The target was a Mop domain-containing protein from the FCB group.

Target sequence: MAVCLASHQLEDAYRWADDVRALADGRLSPVTPENLFRVELKAAESGDLKHACVGTVEIAAMTDKTGPAILAVPPTDIFVSREPLASSARNTFPGRVTGLARRRPDEGAVHVTADVGVELVAVITEEAVRDLALAPGSPVVFSFKASAVRVF

Starting minibinder sequence: MEEILKYVLREVKEGKPLIRVNFFDKESNTNLKVQAVKADDKAIVWITEYDEDGYVVGENQYELSLN

A model of the two together, with the target as the first chain:
């Protein structure tokens, strides 16, 4: 079984874990803590601003790399708002909240997952969740700077 | 935890640029979401641990030498 996206299936990973301890096939959390994407970076005609298609959106990244790459969008670098913000952020994607995951013990941080044409996770404060009245189904805008995207 | 990191190291050494796998730890009754990338001569690994109710109970990042 291939190990790329299809071979990253839970059953394959579970089987390998059994070599070292007994594990039962468990249900995955719907929340992803790091936003990682396998992409093809396309050069603009000049400069270090590159673009990559991820899901139904195009992510802009500031990098000297082109071609096959892995993008990481740190959840702590994503701004969450109800409406598009007037900002220098090149990446602005509207969508809807699909999940909220809180830490235990409560540390005041919340993992907010949204479908914004691609699934992204942002980490914001409990206060921000309340101020924005976020819940599953809530309309939301995720924004981040091209310079916040890590490229591997 | 050591066994998960050994698995990730093997997968990265076999040439996989991105790893996404999930484990269930019966001892702690938690689900672990494991993500890793190859970055030059190391692997960067993120492991997020969830309890049975879906709360985040652990968040760790590791950098593993491939040499």
């Amino acid at each position: 079984m291939a190990v790329c996206l299809a071979s990253h299936q839970l059953e394959d990973a579970y089987r390998w874990a059994d070599d070292v301890r007994a594990l039962a096939d468990g249900r995955l959390s719907p929340v992803t803590p790091e936003n990682l994407f396998r992409v093809e970076l396309k050069a603009a005609e000049s400069g270090d601003l590159k673009h990559a298609c991820v899901g139904t959106v195009e992510i802009a990244a500031m990098t000297d790399k082109t071609g096959p790459a892995i993008l990481a969008v740190p959840p702590t670098d994503i701004f969450v708002s109800r409406e598009p913000l007037a900002s220098s952020a090149r990446n602005t994607f509207p969508g809807r909240v699909t999940g909220l995951a809180r830490r235990r013990p409560d540390e005041g941080a919340v993992h907010v997952t949204a479908d914004v044409g691609v699934e992204l996770v942002a980490v914001i404060t409990e206060e921000a969740v309340r101020d924005l009245a976020l819940a599953p189904g809530s309309p939301v805008v995720f924004s981040f700077k091209a310079s916040a995207v890590r490229v591997f | 935890m050591e066994e998960i990191l050994k698995y990730v190291l093997r997968e990265v050494k076999e040439g996989k640029p991105l790893i996404r796998v999930n484990f269930f730890d019966k001892e702690s009754n938690t689900n672990l979401k494991v993500q890793a990338v190859k970055a030059d001569d190391k692997a960067i690994v993120w492991i997020t641990e969830y309890d049975e109710d879906g709360y985040v109970v652990g968040e760790n990042q590791y950098e593993l030498s491939l040499n």

Every structure and every verdict on binding here came from computation, with no experimental measurement behind it.

The first mutant changed the binder's W to N at position 46 in strand 3 and E to R at position 59 in strand 4. It scored far below the starting design, which remained the incumbent. W46 had rested against target E34 and L36, and E59 had formed a salt bridge with target R103. The mutant could not be placed reliably. Lost aromatic packing and repulsion between arginines were both plausible causes.

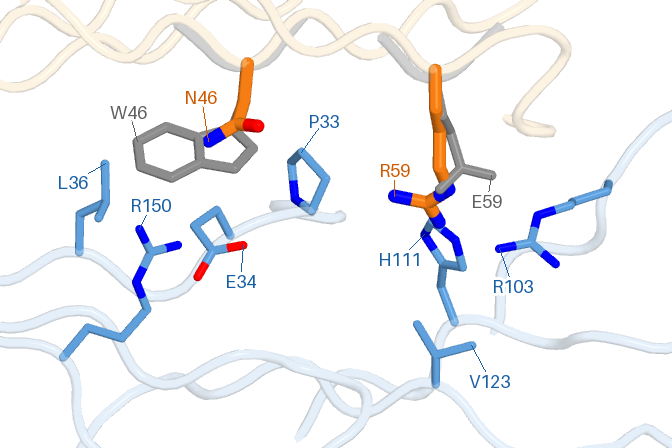
W to N at position 46 and E to R at position 59, overlaid on the earlier pose, with old side chains gray, new ones orange and target residues, including E34, L36 and R103, blue. In every panel, a dashed line is a polar contact in that particular model; a bond that most other predictions lack is treated as absent in the text.

Changing T to Y at position 48 in strand 3 and Y to Q at position 55 in strand 4 was expected to hurt. Y48 touched target P33, as threonine had. Q55 kept contact with target R102 and hydrogen-bonded to its backbone, but lost the tyrosine's packing against R104. That loss may have outweighed the gains, which included a hydrogen bond from binder K33 to the target V31 backbone.

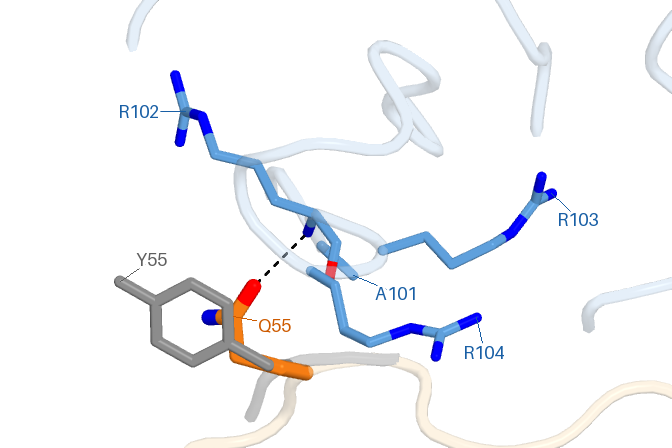
Y to Q at position 55, beside target R102 and R104.

With R to Y at position 20 in strand 1 and W to Y at position 46, the design scored below the incumbent. Y20 preserved a hydrogen bond to the target L36 backbone and added packing there. However, Y46 no longer reached target E34, and binder V37 slipped off L36. The smaller ring at 46 was a reasonable suspect, though it was never tested alone.

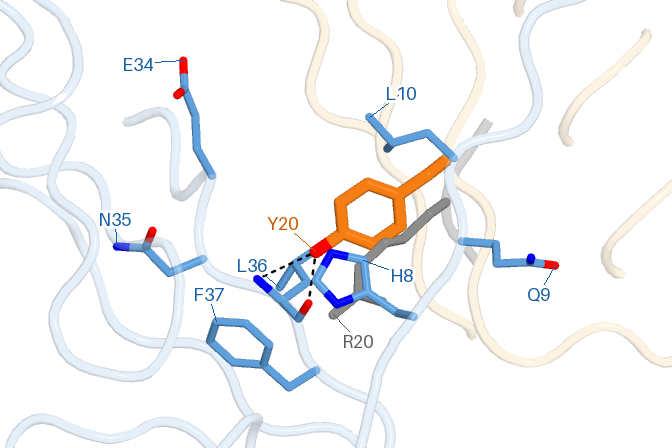
R to Y at position 20, near target E34, N35 and L36.

K to I at position 26, in a binder loop, left the score essentially unchanged. Lysine had only grazed target L23. Isoleucine made a backbone hydrogen bond with it and nestled against target A22, L36, I70 and F152. Because the binder adopted a different pose, these contacts probably replaced others rather than adding to them. The substitution was not kept.

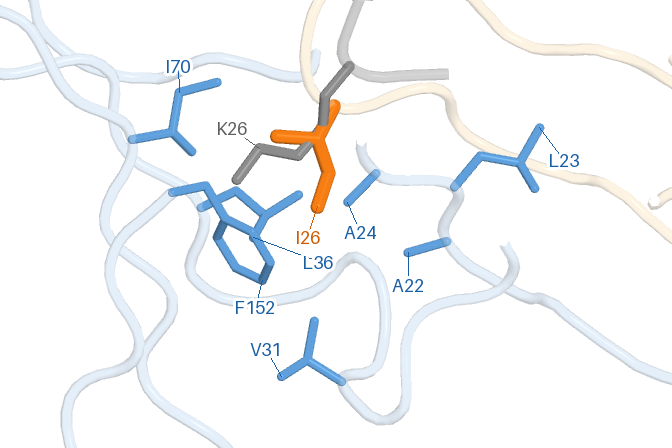
K to I at position 26, with the old binder overlaid on the new pose near target L23, L36, I70 and F152.

Next came Q to L at position 35 in strand 2 and E to M at position 59, together expected to hurt badly. Q35 had hydrogen-bonded to the target E34 backbone while touching E34 and L36, and E59 had paired with target R103. Neither hydrophobic replacement could supply those polar interactions, which may explain why no dependable pose emerged.

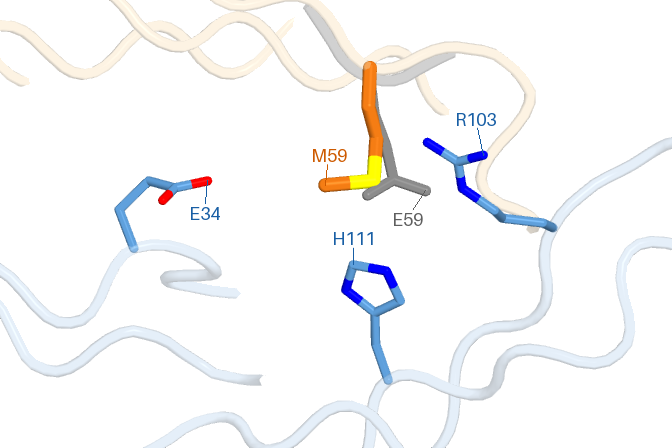
E to M at position 59, with target E34, R103 and H111.

The mutant carrying R to H at position 20 scored about level with the incumbent and was set aside. Arginine's hydrogen bond to the target L36 backbone disappeared, and histidine found no lasting partner in the shifted pose. This suggested that the bond was dispensable.

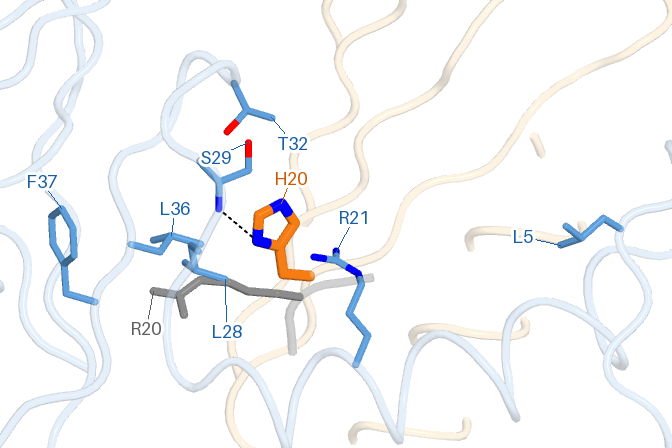
R to H at position 20, with target T32, L36 and F37.

K to V at position 33, in strand 2, scored above the starting design, making this mutant the incumbent. Lysine had merely brushed target S29, V31, T32 and P33. Valine settled against P33, and a shift in pose brought binder Q35 against it too. A compact, strand-favoring hydrophobic residue probably suited this loop proline better than a flexible, charged one.

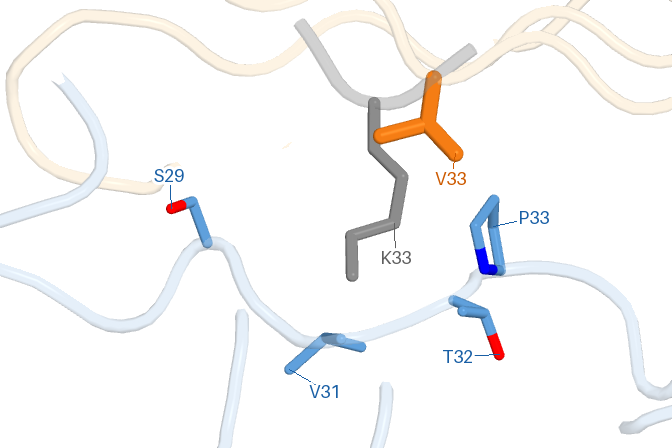
K to V at position 33, beside target V31, T32 and P33.

On that background, D to Q at position 51 in strand 3 was expected to hurt severely. Aspartate had formed a salt bridge with target R104, whereas neutral glutamine held no stable contact and the binder sat differently. This single substitution pointed to the charge pair as an anchor for the modelled pose.

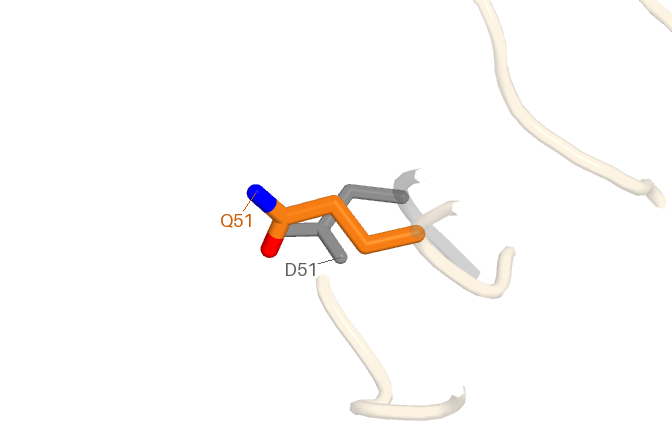
D to Q at position 51, with the old binder overlaid on the new pose and no target residue near enough to draw.

A mutant combining P to L at loop position 17 with F to L at position 24 in strand 1 scored far below the incumbent. P17 had lain against target R38 and I70, but L17 retained only I70. L24 lost phenylalanine's contact with target L23, and binder Q35 came away from target L36. Packing thinned in several places, so neither substitution could be singled out.

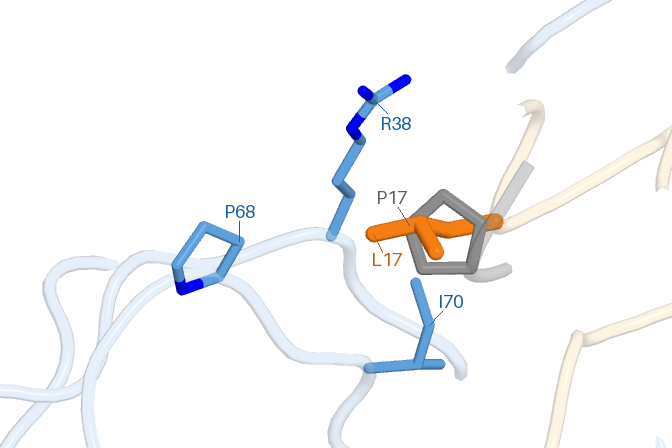
P to L at position 17, near target R38 and I70.

Q to N at position 35 also put the score far below the incumbent's. Glutamine had touched target P33, E34 and L36 and hydrogen-bonded to the E34 backbone. Asparagine kept only P33, in a different pose. Since both carry an amide, the reach provided by glutamine's extra methylene appeared to matter.

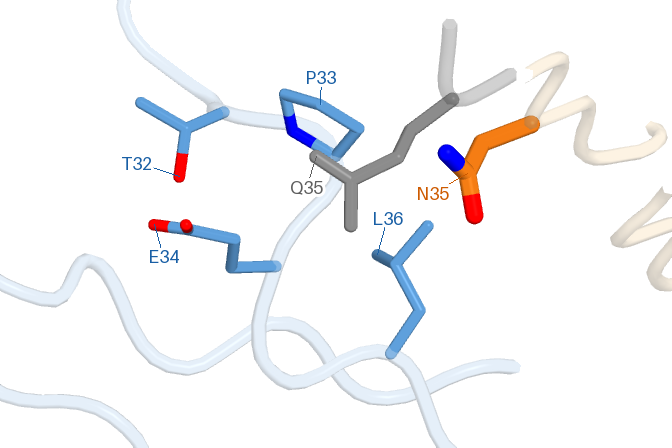
Q to N at position 35, with target P33, E34 and L36.

R to K at position 10 in the binder's helix, paired with V to I at position 56 in strand 4, was expected to help, and both were carried forward. Position 10 had no persistent target contact either way. I56 kept valine's backbone hydrogen bonds to target R102 and R104 and its packing against R103 and H111, while also reaching A101. Fuller packing along that target strand was a plausible explanation, although the substitutions were not separated.

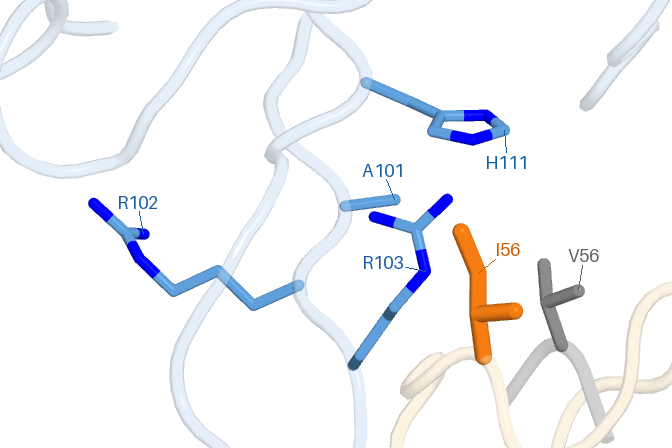
V to I at position 56, beside target A101, R103 and H111.

The next mutant had R to Q at position 20 and N to D at position 22, both in strand 1. It scored above the incumbent and replaced it. R20 had by then been resting on target T32, while Q20 only skimmed T32, E34 and L36. D22 gave up asparagine's faint contacts with target R21, A22 and S29. The contacts did not explain the gain, though a more negative binder might have suited this arginine-rich site.

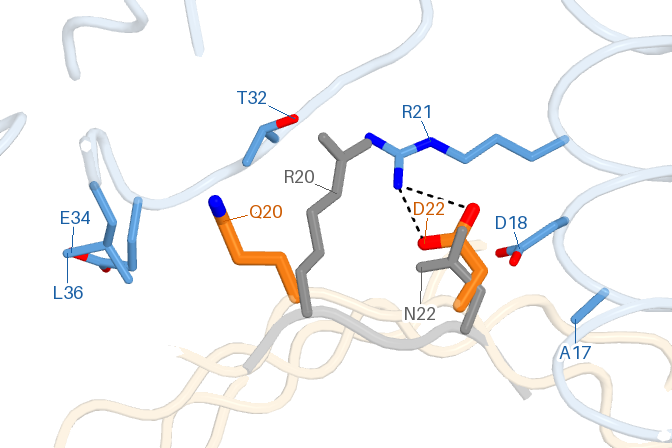
R to Q at position 20 and N to D at position 22, with the old binder overlaid on the new pose near target R21, T32 and L36.

Y to K at position 50, in strand 3, was expected to hurt greatly. The tyrosine had leaned on V31 in a target loop, and with lysine there was no trustworthy pose to inspect. A charged, flexible chain was presumably a poor substitute for a ring against that hydrophobic residue.

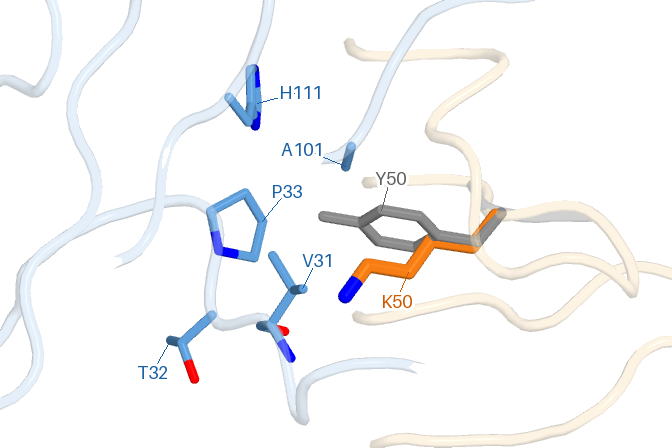
Y to K at position 50, overlaid on the earlier pose near target V31 and P33.

Together, V to I at position 21 in strand 1 and I to W at position 44 in strand 3 scored below the incumbent. I21 reached target A17 and R21, where valine had held no contact. Binder Q20 gained a hydrogen bond to the target L36 backbone, and binder V37 met target I70. Yet W44 scarcely touched target F152, against which isoleucine had packed, so a poor fit there may have outweighed those additions.

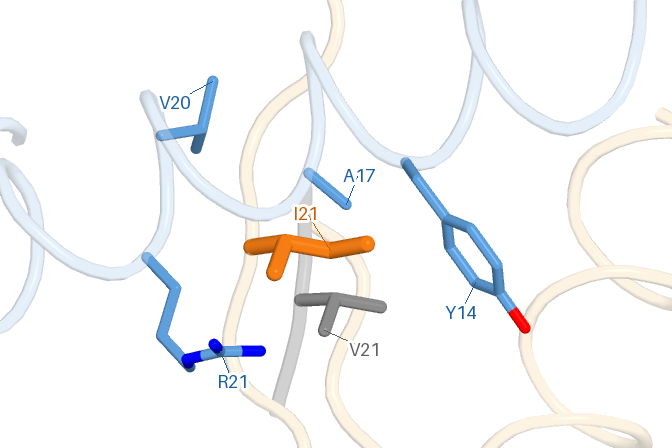
V to I at position 21, near target A17 and R21.

F to Y at position 23 in strand 1, with E to N at loop position 52, was expected to hurt. The ring at 23 moved from target Y14 to V20, and binder Y50 lost target V31. Position 52 made no consistent contact before or after. The added hydroxyl may have displaced the ring, but an effect of the lost charge could not be excluded.

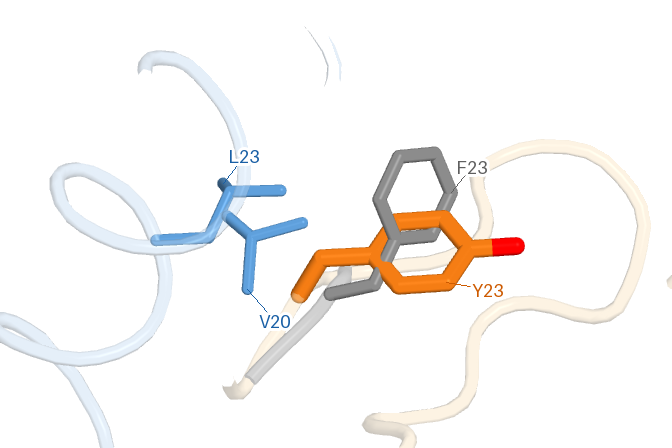
F to Y at position 23, with the old binder overlaid on the new pose beside target V20 and L23.

Substituting Y to W at position 50 and Y to M at position 55 gave a mutant that scored below the incumbent. W50 kept target V31 and added A101, while M55 still lay against target R102 and R104. These contacts offered no clear cause. Tryptophan's bulk may have nudged the pose, or methionine may have matched the arginines less well than an aromatic ring.

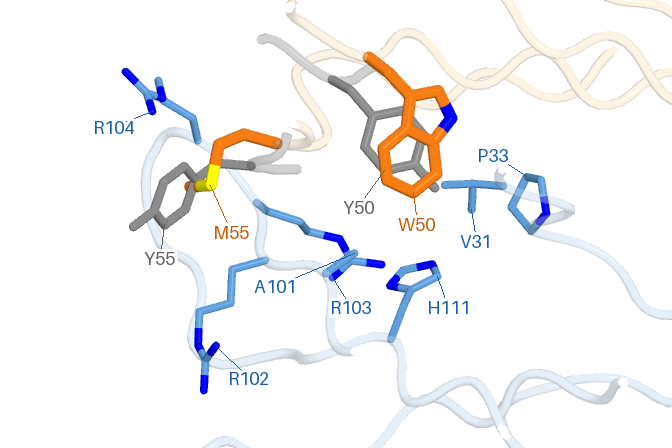
Y to W at position 50 and Y to M at position 55, with target V31, A101, R102 and R104.

The best design overall therefore carried R to K at position 10, R to Q at position 20, N to D at position 22, K to V at position 33 and V to I at position 56. It scored far above the start, with a confidently predicted interface.

Final sequence: MEEILKYVLKEVKEGKPLIQVDFFDKESNTNLVVQAVKADDKAIVWITEYDEDGYIVGENQYELSLN

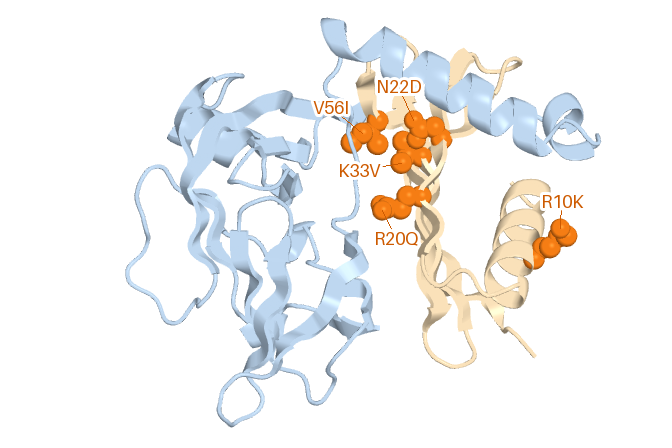
The whole final complex, with the target pale blue, the binder pale orange and side chains that differ from the start as orange spheres.

Along the target strand from A101 to R104, the predictions favored backbone pairing through binder I56, flanked by acids: D51 and D53 for target R104, and E59 for target R103. Binder Y55 lay against R102 and R104. Along the target's V31 to L36 stretch, they favored a small hydrophobic residue at binder position 33, a full-length glutamine at 35, and aromatic W46 and Y50. Binder P17, L18, V37, A39 and I44 supplied nonpolar cover for target L36, R38, I70 and F152. The evidence was cleanest at binder positions 33, 35, 50 and 51, each of which was changed alone.

The predictions argued against neutralizing D51, shortening Q35 or putting lysine at 50. Less directly, double mutants cautioned against replacing E59 or Y55, shrinking W46 or enlarging I44. Extra contacts alone did not guarantee better predicted binding, particularly when existing ones were disturbed.